Designing a minibinder for a Burkholderia vietnamiensis cupin protein

A phenylalanine on a β-strand marks this site on a cupin domain-containing protein from Burkholderia vietnamiensis. The starting design, a 70-residue minibinder, pairs its first strand with that strand and rests two side chains against the phenylalanine. Every structure and outcome here is computed, and none comes from a measurement.

Target sequence: MNVDMEQRIADVIFRFEAGRQIVSHRHTSLNHTFVVQGEHRIYEHDGSLREARPAGSYTITPAGETPHREGGGDEDAIVLFSMRPRPGELLYEILSDDGTQIAELSLELLHGMFEAQQAARA

Starting binder: NRHRRGILMAMIRQVDVDLPSPGNAKRAAQEALREVAREEGIPAEDLTPLAFRDPSSKRLIVFVFHFRLL

Predicted structure:
Amino acid sequence: MNVDMEQRIADVIFRFEAGRQIVSHRHTSLNHTFVVQGEHRIYEHDGSLREARPAGSYTITPAGETPHREGGGDEDAIVLFSMRPRPGELLYEILSDDGTQIAELSLELLHGMFEAQQAARA
Amino acid sequence: NRHRRGILMAMIRQVDVDLPSPGNAKRAAQEALREVAREEGIPAEDLTPLAFRDPSSKRLIVFVFHFRLL
Repeated sequence: MNVDMEQRIADVIFRFEAGRQIVSHRHTSLNHTFVVQGEHRIYEHDGSLREARPAGSYTITPAGETPHREGGGDEDAIVLFSMRPRPGELLYEILSDDGTQIAELSLELLHGMFEAQQAARA
Repeated sequence: NRHRRGILMAMIRQVDVDLPSPGNAKRAAQEALREVAREEGIPAEDLTPLAFRDPSSKRLIVFVFHFRLL
């Protein structure tokens, strides 16, 4: 993962468990996506399948308003996300099943978590 | 470019657990983290949890981060 506060970039790898969907969320910044392994399945908020992306897929998606879920296929999917939030933009808005926002993740929060982990290991 | 850090990798996994009472959320998140640690063979001290309560699904949603420098 690369978190560069001057350039405002967060690169993360998400592991999606086979046969499972993660919480509904909205990507609130520009996102470059690369499927490293497995099949990256994109679902609607209601859980219905929208799209399946095989390993090697590269997608650029602007900040979006429509929430979705994500998951693996018959095996775990490993996906790289390179996120480019503009000042004031979040990385994710996390939604409950009823569509209300229950959490958010920012570049600043992610960076702070990394810094805290490094300090604890020093 | 004094704000640059080295390249790091964060592996993230979601683990869902039954929604605990509010006073038990931290304990539940730590238990989820330890389960990931055992499954992945990663020391628990190298993992960081971030948990969200979702009353509508009756779940505590736990993101488990493994931060690494490359």

Each round applies several mutations to the running best, which at first is the starting binder.

Round 1. For predicted binding, is the I7→R, I12→M, F63→W variant an improvement or a regression over the running best?

Result: An improvement. On the binder's third strand, W63 keeps the target's V23 and I94, gives up its F14 and reaches its Y92 and L105, suggesting that the larger ring covers this hydrophobic patch better. Binder R7, in a loop, gains a salt bridge to target D11, while M12 repeats the isoleucine's contacts. No mutation is isolated, and all three carry forward.

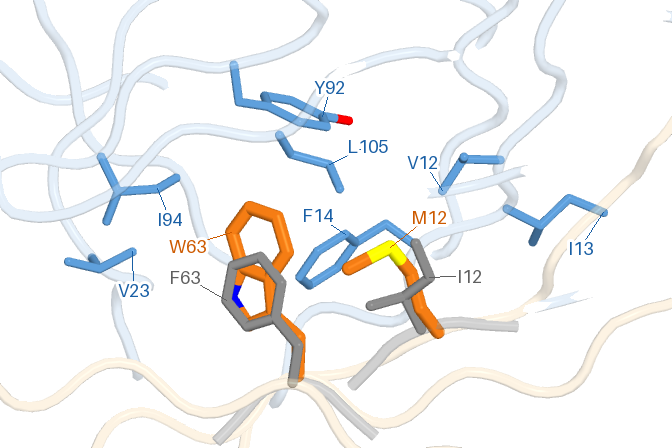
I12→M and F63→W, with old side chains gray, new ones orange and target residues, including F14, Y92 and L105, blue. In every panel, a dashed line is a polar contact in that particular model; the text follows the consensus of the predictions, so the two can differ.

Round 2. Compared with the running best, does the M9→G, M12→D, F52→L, W63→S version have improved binding?

Result: No, predicted binding declines sharply, and the binder cannot be placed reliably. The old side chains lie against target residues including I13, F14 and I94. Shrinking three and charging the fourth probably removes too much hydrophobic surface.

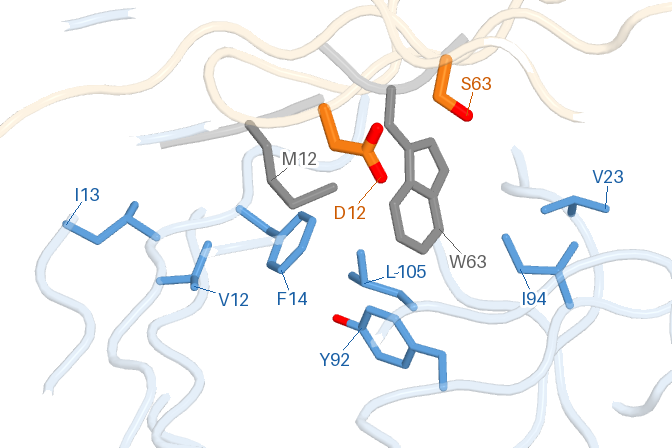
M12→D and W63→S, shown with target V12, F14, Y92 and I94.

Round 3. Is the predicted effect of L8→F, Q14→L and D54→Y on affinity positive, negative or null?

Result: Strongly negative. The binder's Q14, on the first strand, and D54, on the second, hydrogen-bond to the backbone of target V23 and D97 respectively, and their replacements offer only packing. Binder F8 adds target H111, but the salt bridge to target D11 disappears. The extra packing seems a poor exchange for these polar contacts.

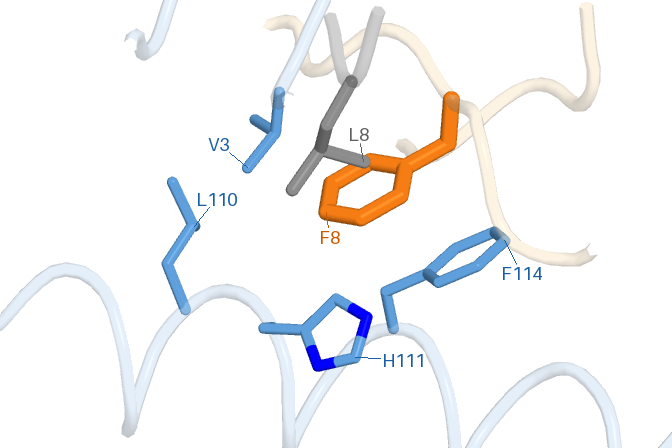
L8→F beside target L110, H111 and F114.

Round 4. Are R2→V, R5→K and D46→E likely to harm binding?

Result: No, they are predicted to be neutral. Binder loop positions 2 and 5 have little contact before or after. The binder's E46 retains the aspartate's charge, its salt bridge to target R121 and its backbone hydrogen bond to target Q117. The running best stays.

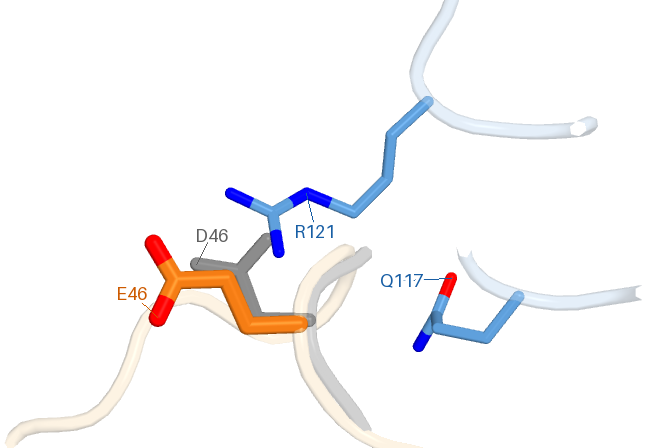
D46→E with target Q117 and R121.

Round 5. Is the combination R2→N, M9→N, E40→Q, R59→E an upgrade over the running best for binding?

Result: No, it is a predicted downgrade. On the binder's first strand, N9 loses methionine's packing against target I13. Neutralizing E40 in the binder's helix breaks a salt bridge to target R15, and reversing the charge at 59 breaks one to target D97. Any of these could contribute, while position 2 still makes no stable contact.

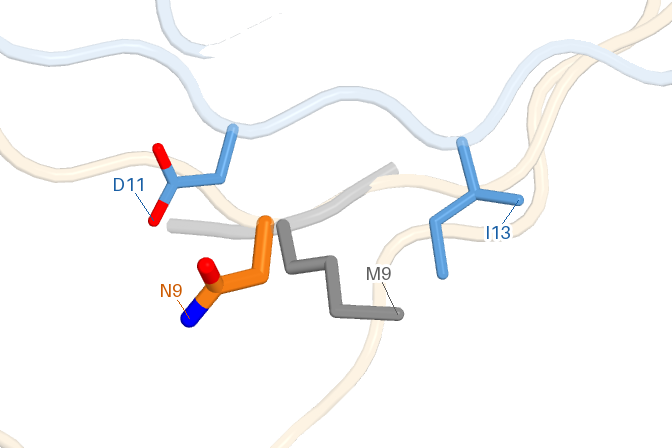
M9→N near target D11 and I13.

Round 6. Is it true that R5→Y, R7→M and L8→V would leave binding unaffected?

Result: Yes, essentially unaffected in the prediction. Binder V8 pairs its backbone with target D11 and adds packing against target L110 and H111. This may offset the salt bridge lost with binder R7, while the new tyrosine finds no lasting partner. The mutations are not kept.

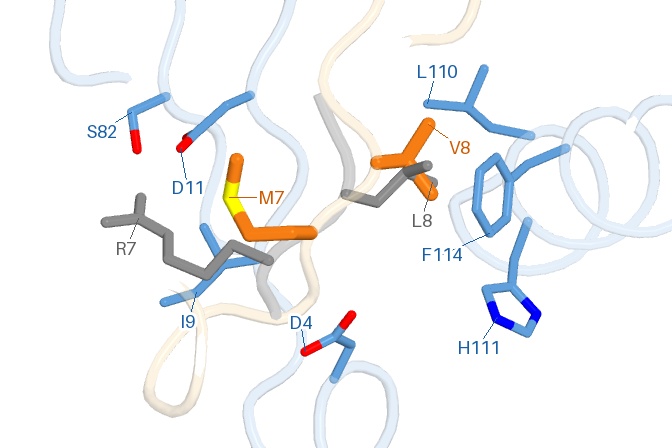
L8→V and R7→M with target D11, L110, H111 and F114.

Round 7. In terms of binding, is the M12→W, D54→H, F67→V, L69→H variant an improvement or a regression?

Result: A large predicted regression. On the binder's third strand, V67 no longer reaches L110 and M113 in the target's helix. Binder W12 extends to target Y92 and L110, and both histidines form hydrogen bonds, but binder W63 loses target L105. Poorer coverage of the helix and crowding between the tryptophans are possible causes.

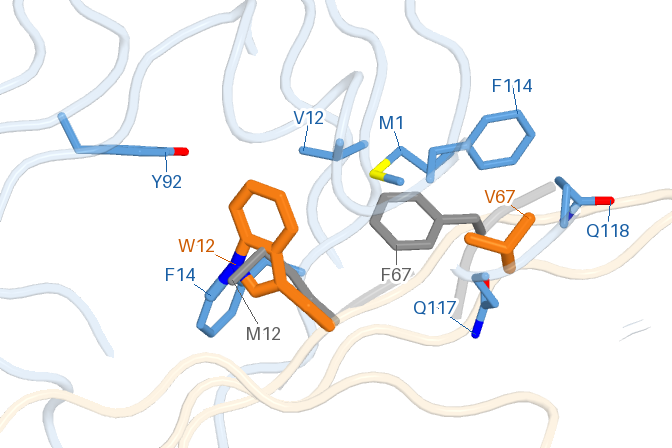
M12→W and F67→V among target F14, Y92, F114 and Q117.

Round 8. Does the A10→P, Q14→E, R59→M, F65→L version bind better than the running best?

Result: No, modelled binding falls steeply and the binder shifts position. Its A10 normally hydrogen-bonds to the backbone of target D11 and I13. Proline lacks an amide hydrogen, which plausibly disrupts that strand pairing. In the shifted complex, binder E14 and M59 have no stable partners, and position 65 moves from the target's helix to its F14.

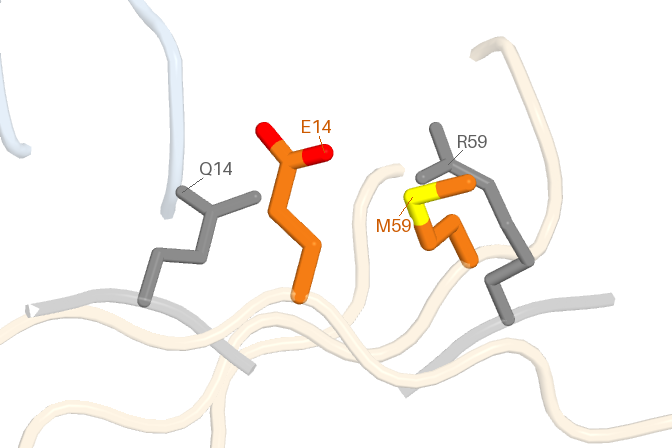
Q14→E and R59→M, with the old binder laid onto the new pose and no target residue close enough to draw.

Round 9. Is the effect of Q14→G, E40→D, E45→L and F65→W on computed affinity positive, negative or null?

Result: Negative. Glycine forfeits the glutamine's packing against target I22 and its hydrogen bond to target V23. Binder W65 reaches target V12 and L105 just as binder M12 and W63 lose them, so it may merely displace its neighbours. Binder D40 keeps the salt bridge, and position 45 stays peripheral.

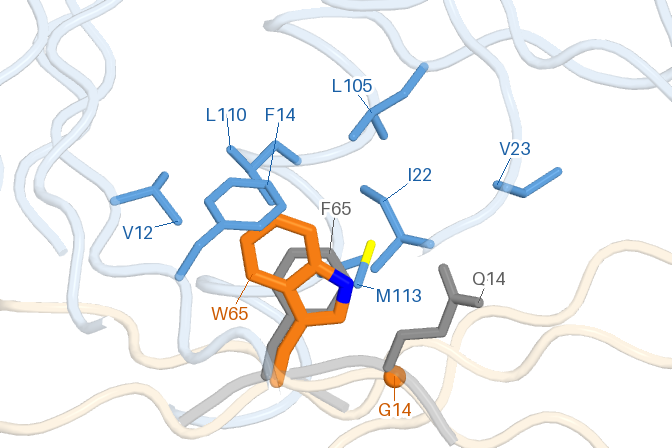
F65→W and Q14→G with target V12, I22, V23 and L105.

Round 10. Are R7→L, E45→D and L69→Y likely to be harmful to binding?

Result: No, the expected effect is neutral. The salt bridge to target D11 goes, but binder D45 gains a backbone hydrogen bond to target Q117 and binder Y69 settles against target F114. These loop changes may cancel out, and none is retained.

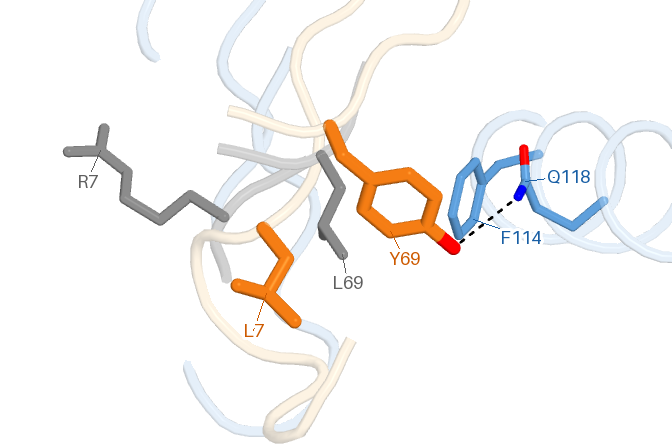
R7→L and L69→Y with target F114 and Q118, the old binder laid onto the new pose.

Round 11. Do R5→D, L8→I, M12→L and R53→Y make an upgrade for binding?

Result: Yes, a predicted upgrade. Binder I8 trades target F114 for L110 and H111 and pairs its backbone with target D11. A β-branched residue may suit this strand, although valine makes similar contacts in round 6 without a net gain. Binder L12 keeps methionine's contacts, and D5 and Y53 only graze the target, so the cause is uncertain. All four mutations enter the new running best.

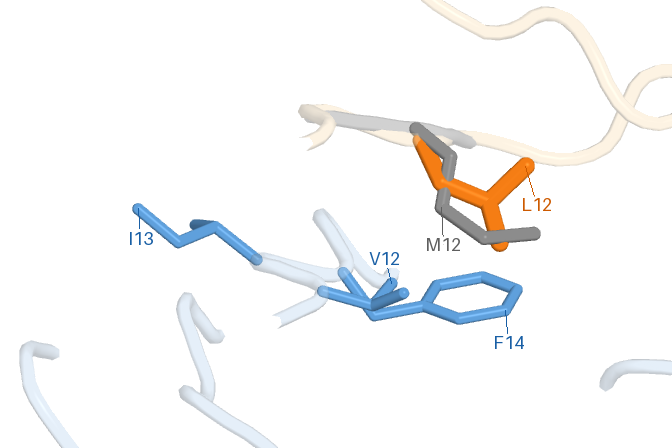
M12→L against target V12, I13 and F14.

Round 12. Would N1→Q, D5→R, L12→I and W63→F leave binding unaffected?

Result: No, it is predicted to drop. Binder F63 holds target V23 and I94 but loses the target's F14, Y92 and L105, echoing round 1. Binder I12 matches the leucine's contacts, and Q1 hardly engages. Binder R5 gains a salt bridge to target E6 as R7 loses its own, so the smaller ring is a likely cause but not the only candidate.

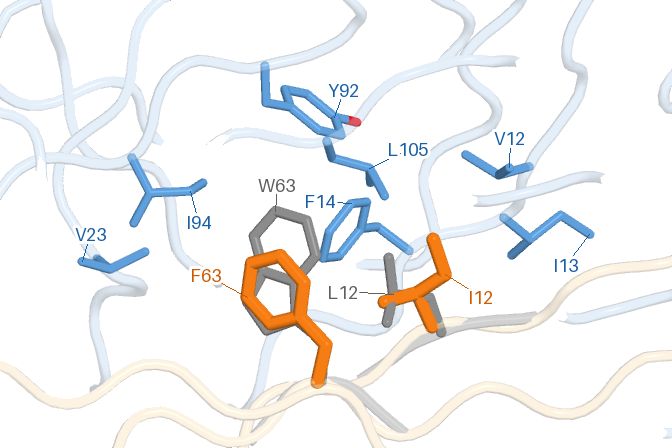
L12→I and W63→F with target F14, V23, Y92 and L105.

Round 13. For binding, is the I8→Y, E45→N, F52→L variant an improvement or a regression?

Result: Neither; it is predicted to perform on par, and the running best stands. Binder Y8 exchanges backbone pairing for a hydrogen bond to target H111, while binder N45 loses the bond to target Q117. On the binder's second strand, L52 still covers target I94 and A103, suggesting that a ring is optional there.

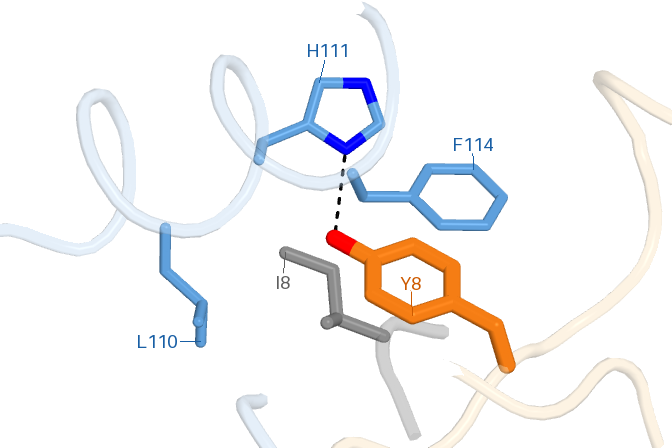
I8→Y with target L110, H111 and F114, the old binder laid onto the new pose.

Round 14. Compared with the running best, has binding improved in the N1→Y, I61→L, F65→V, F67→M version?

Result: No, computed binding has declined. Both binder phenylalanines rest on target L110, and neither replacement does. Binder M67 also lets go of target M113, so looser packing against the helix is a plausible cause. Binder L61 keeps target V23, and position 1 remains unengaged.

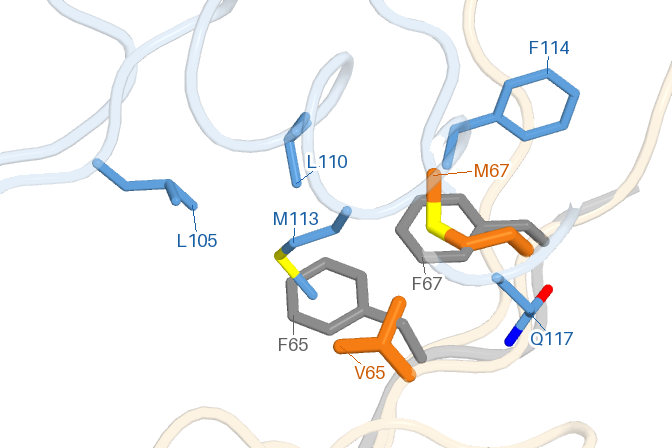
F67→M and F65→V with target L110, M113, F114 and Q117.

Round 15. Is the effect of I8→L, L12→I, F65→A and L69→P on affinity positive, negative or null?

Result: Null, as modelled, so nothing carries forward. Binder L8 and I12 preserve the strand pairing. Alanine at 65 gives up target L110 and M113, and proline at 69 gives up target F114. Since these losses are tolerated, position 67 becomes the stronger suspect in round 14.

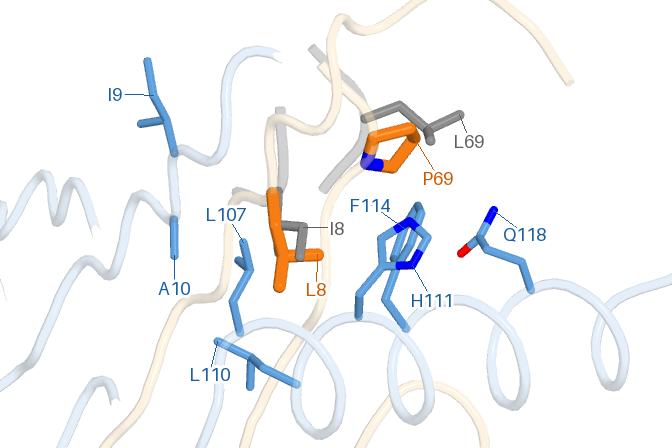
I8→L and L69→P with target I9, L110, F114 and Q118.

Round 16. Are L12→V, R13→Y, E45→K and L50→A likely to hurt binding?

Result: No, the prediction is neutral. Binder V12 keeps the leucine's contacts. Yet binder Y13 loses a salt bridge to target E17, binder K45 approaches the like-charged target R121, and binder A50 sheds packing against target L105 and M113. The contacts do not explain why this costs so little. The running best is unchanged.

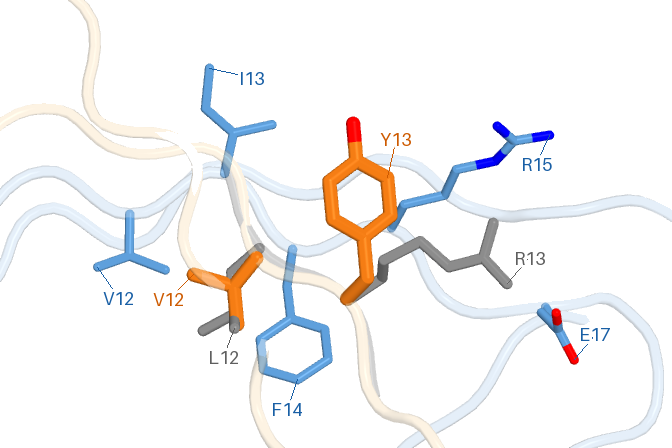
L12→V and R13→Y along target V12, F14, R15 and E17.

Round 17. Is the R7→L, R13→N, Y53→M, D54→N variant an upgrade for binding?

Result: No, it is a severe predicted downgrade. Salt bridges to target D11 and E17 vanish together, and binder N54 loses the hydrogen bond to the backbone of target D97. Position 53 remains marginal. Each arginine is replaced in other rounds without a net cost, which points to their combined loss or to the change at 54.

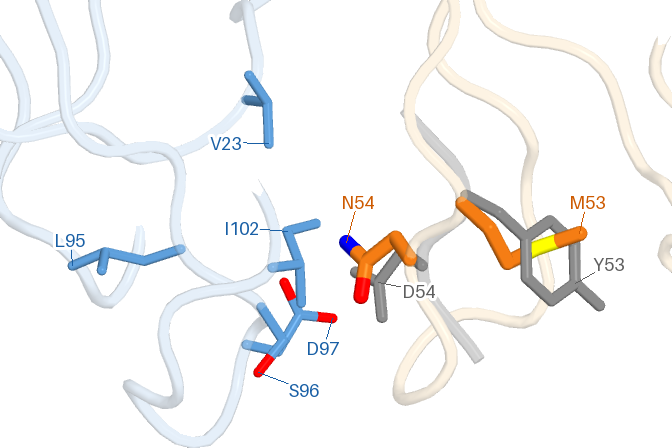
D54→N and Y53→M near target S96, D97 and I102.

Round 18. Is it true that A10→L, E40→L, L47→M and D54→R would leave binding unaffected?

Result: No, predicted binding drops greatly, and no trustworthy arrangement of the complex emerges. Leucine at 10 may crowd the paired strands, leucine at 40 cannot form a salt bridge to target R15, and arginine at 54 may fit poorly beside target S96 and D97. Without a reliable structure, these remain conjectures.

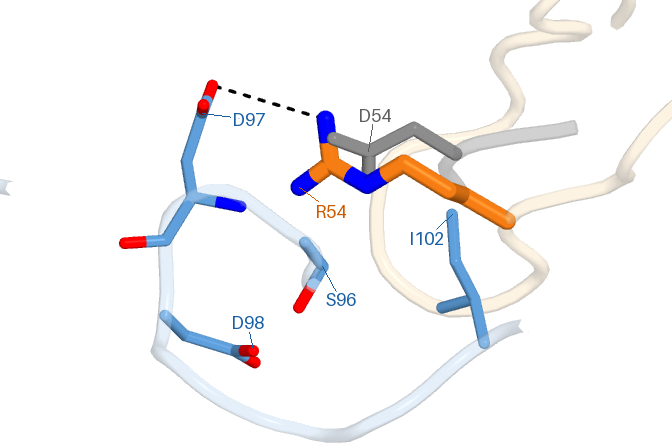
D54→R shown with target S96, D97, D98 and I102.

The best design overall comes from round 11 and is predicted to bind better than the start, with a confidently modelled interface. It differs from the start by R5→D, I7→R, L8→I, I12→L, R53→Y and F63→W.

Final binder: NRHRDGRIMAMLRQVDVDLPSPGNAKRAAQEALREVAREEGIPAEDLTPLAFYDPSSKRLIVWVFHFRLL

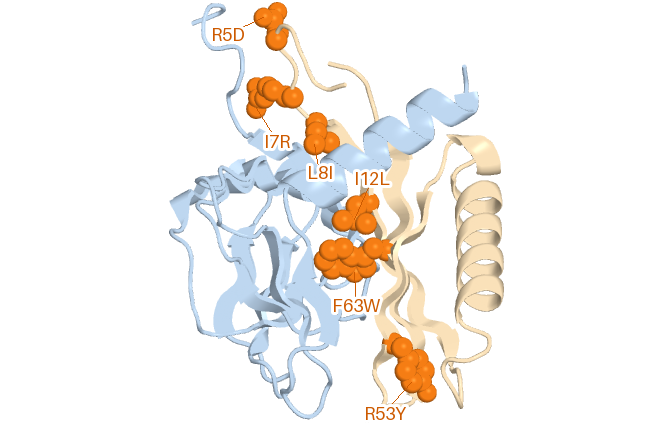
The whole final complex, with the target pale blue, the binder pale orange and side chains that differ from the start as orange spheres.

What does this target want from a binder? The predictions favor a first strand that pairs with the backbone of target D11, I13 and R15, with alanine at binder position 10, an aliphatic residue or methionine at 12 and glutamine at 14. They also favor tryptophan at 63, covering target V23, Y92, I94 and L105, and phenylalanine at 67, against target L110, M113 and F114.

Around this core, they favor keeping binder M9, E40 opposite target R15, and at least one of the arginines at 7 and 13. Aspartate is preferred at binder position 54 despite the like charge of target D97, since every variant replacing it fares far worse. Binder positions 8, 45 and 69 accept more variety, and 65 can tolerate alanine.

Because mutations always come in groups, these preferences are inferences. They argue against proline or bulk at binder position 10, aspartate or tryptophan at 12, smaller side chains at 63 or 67, and losing the hydrogen bonds from 14 and 54 to the target's backbone.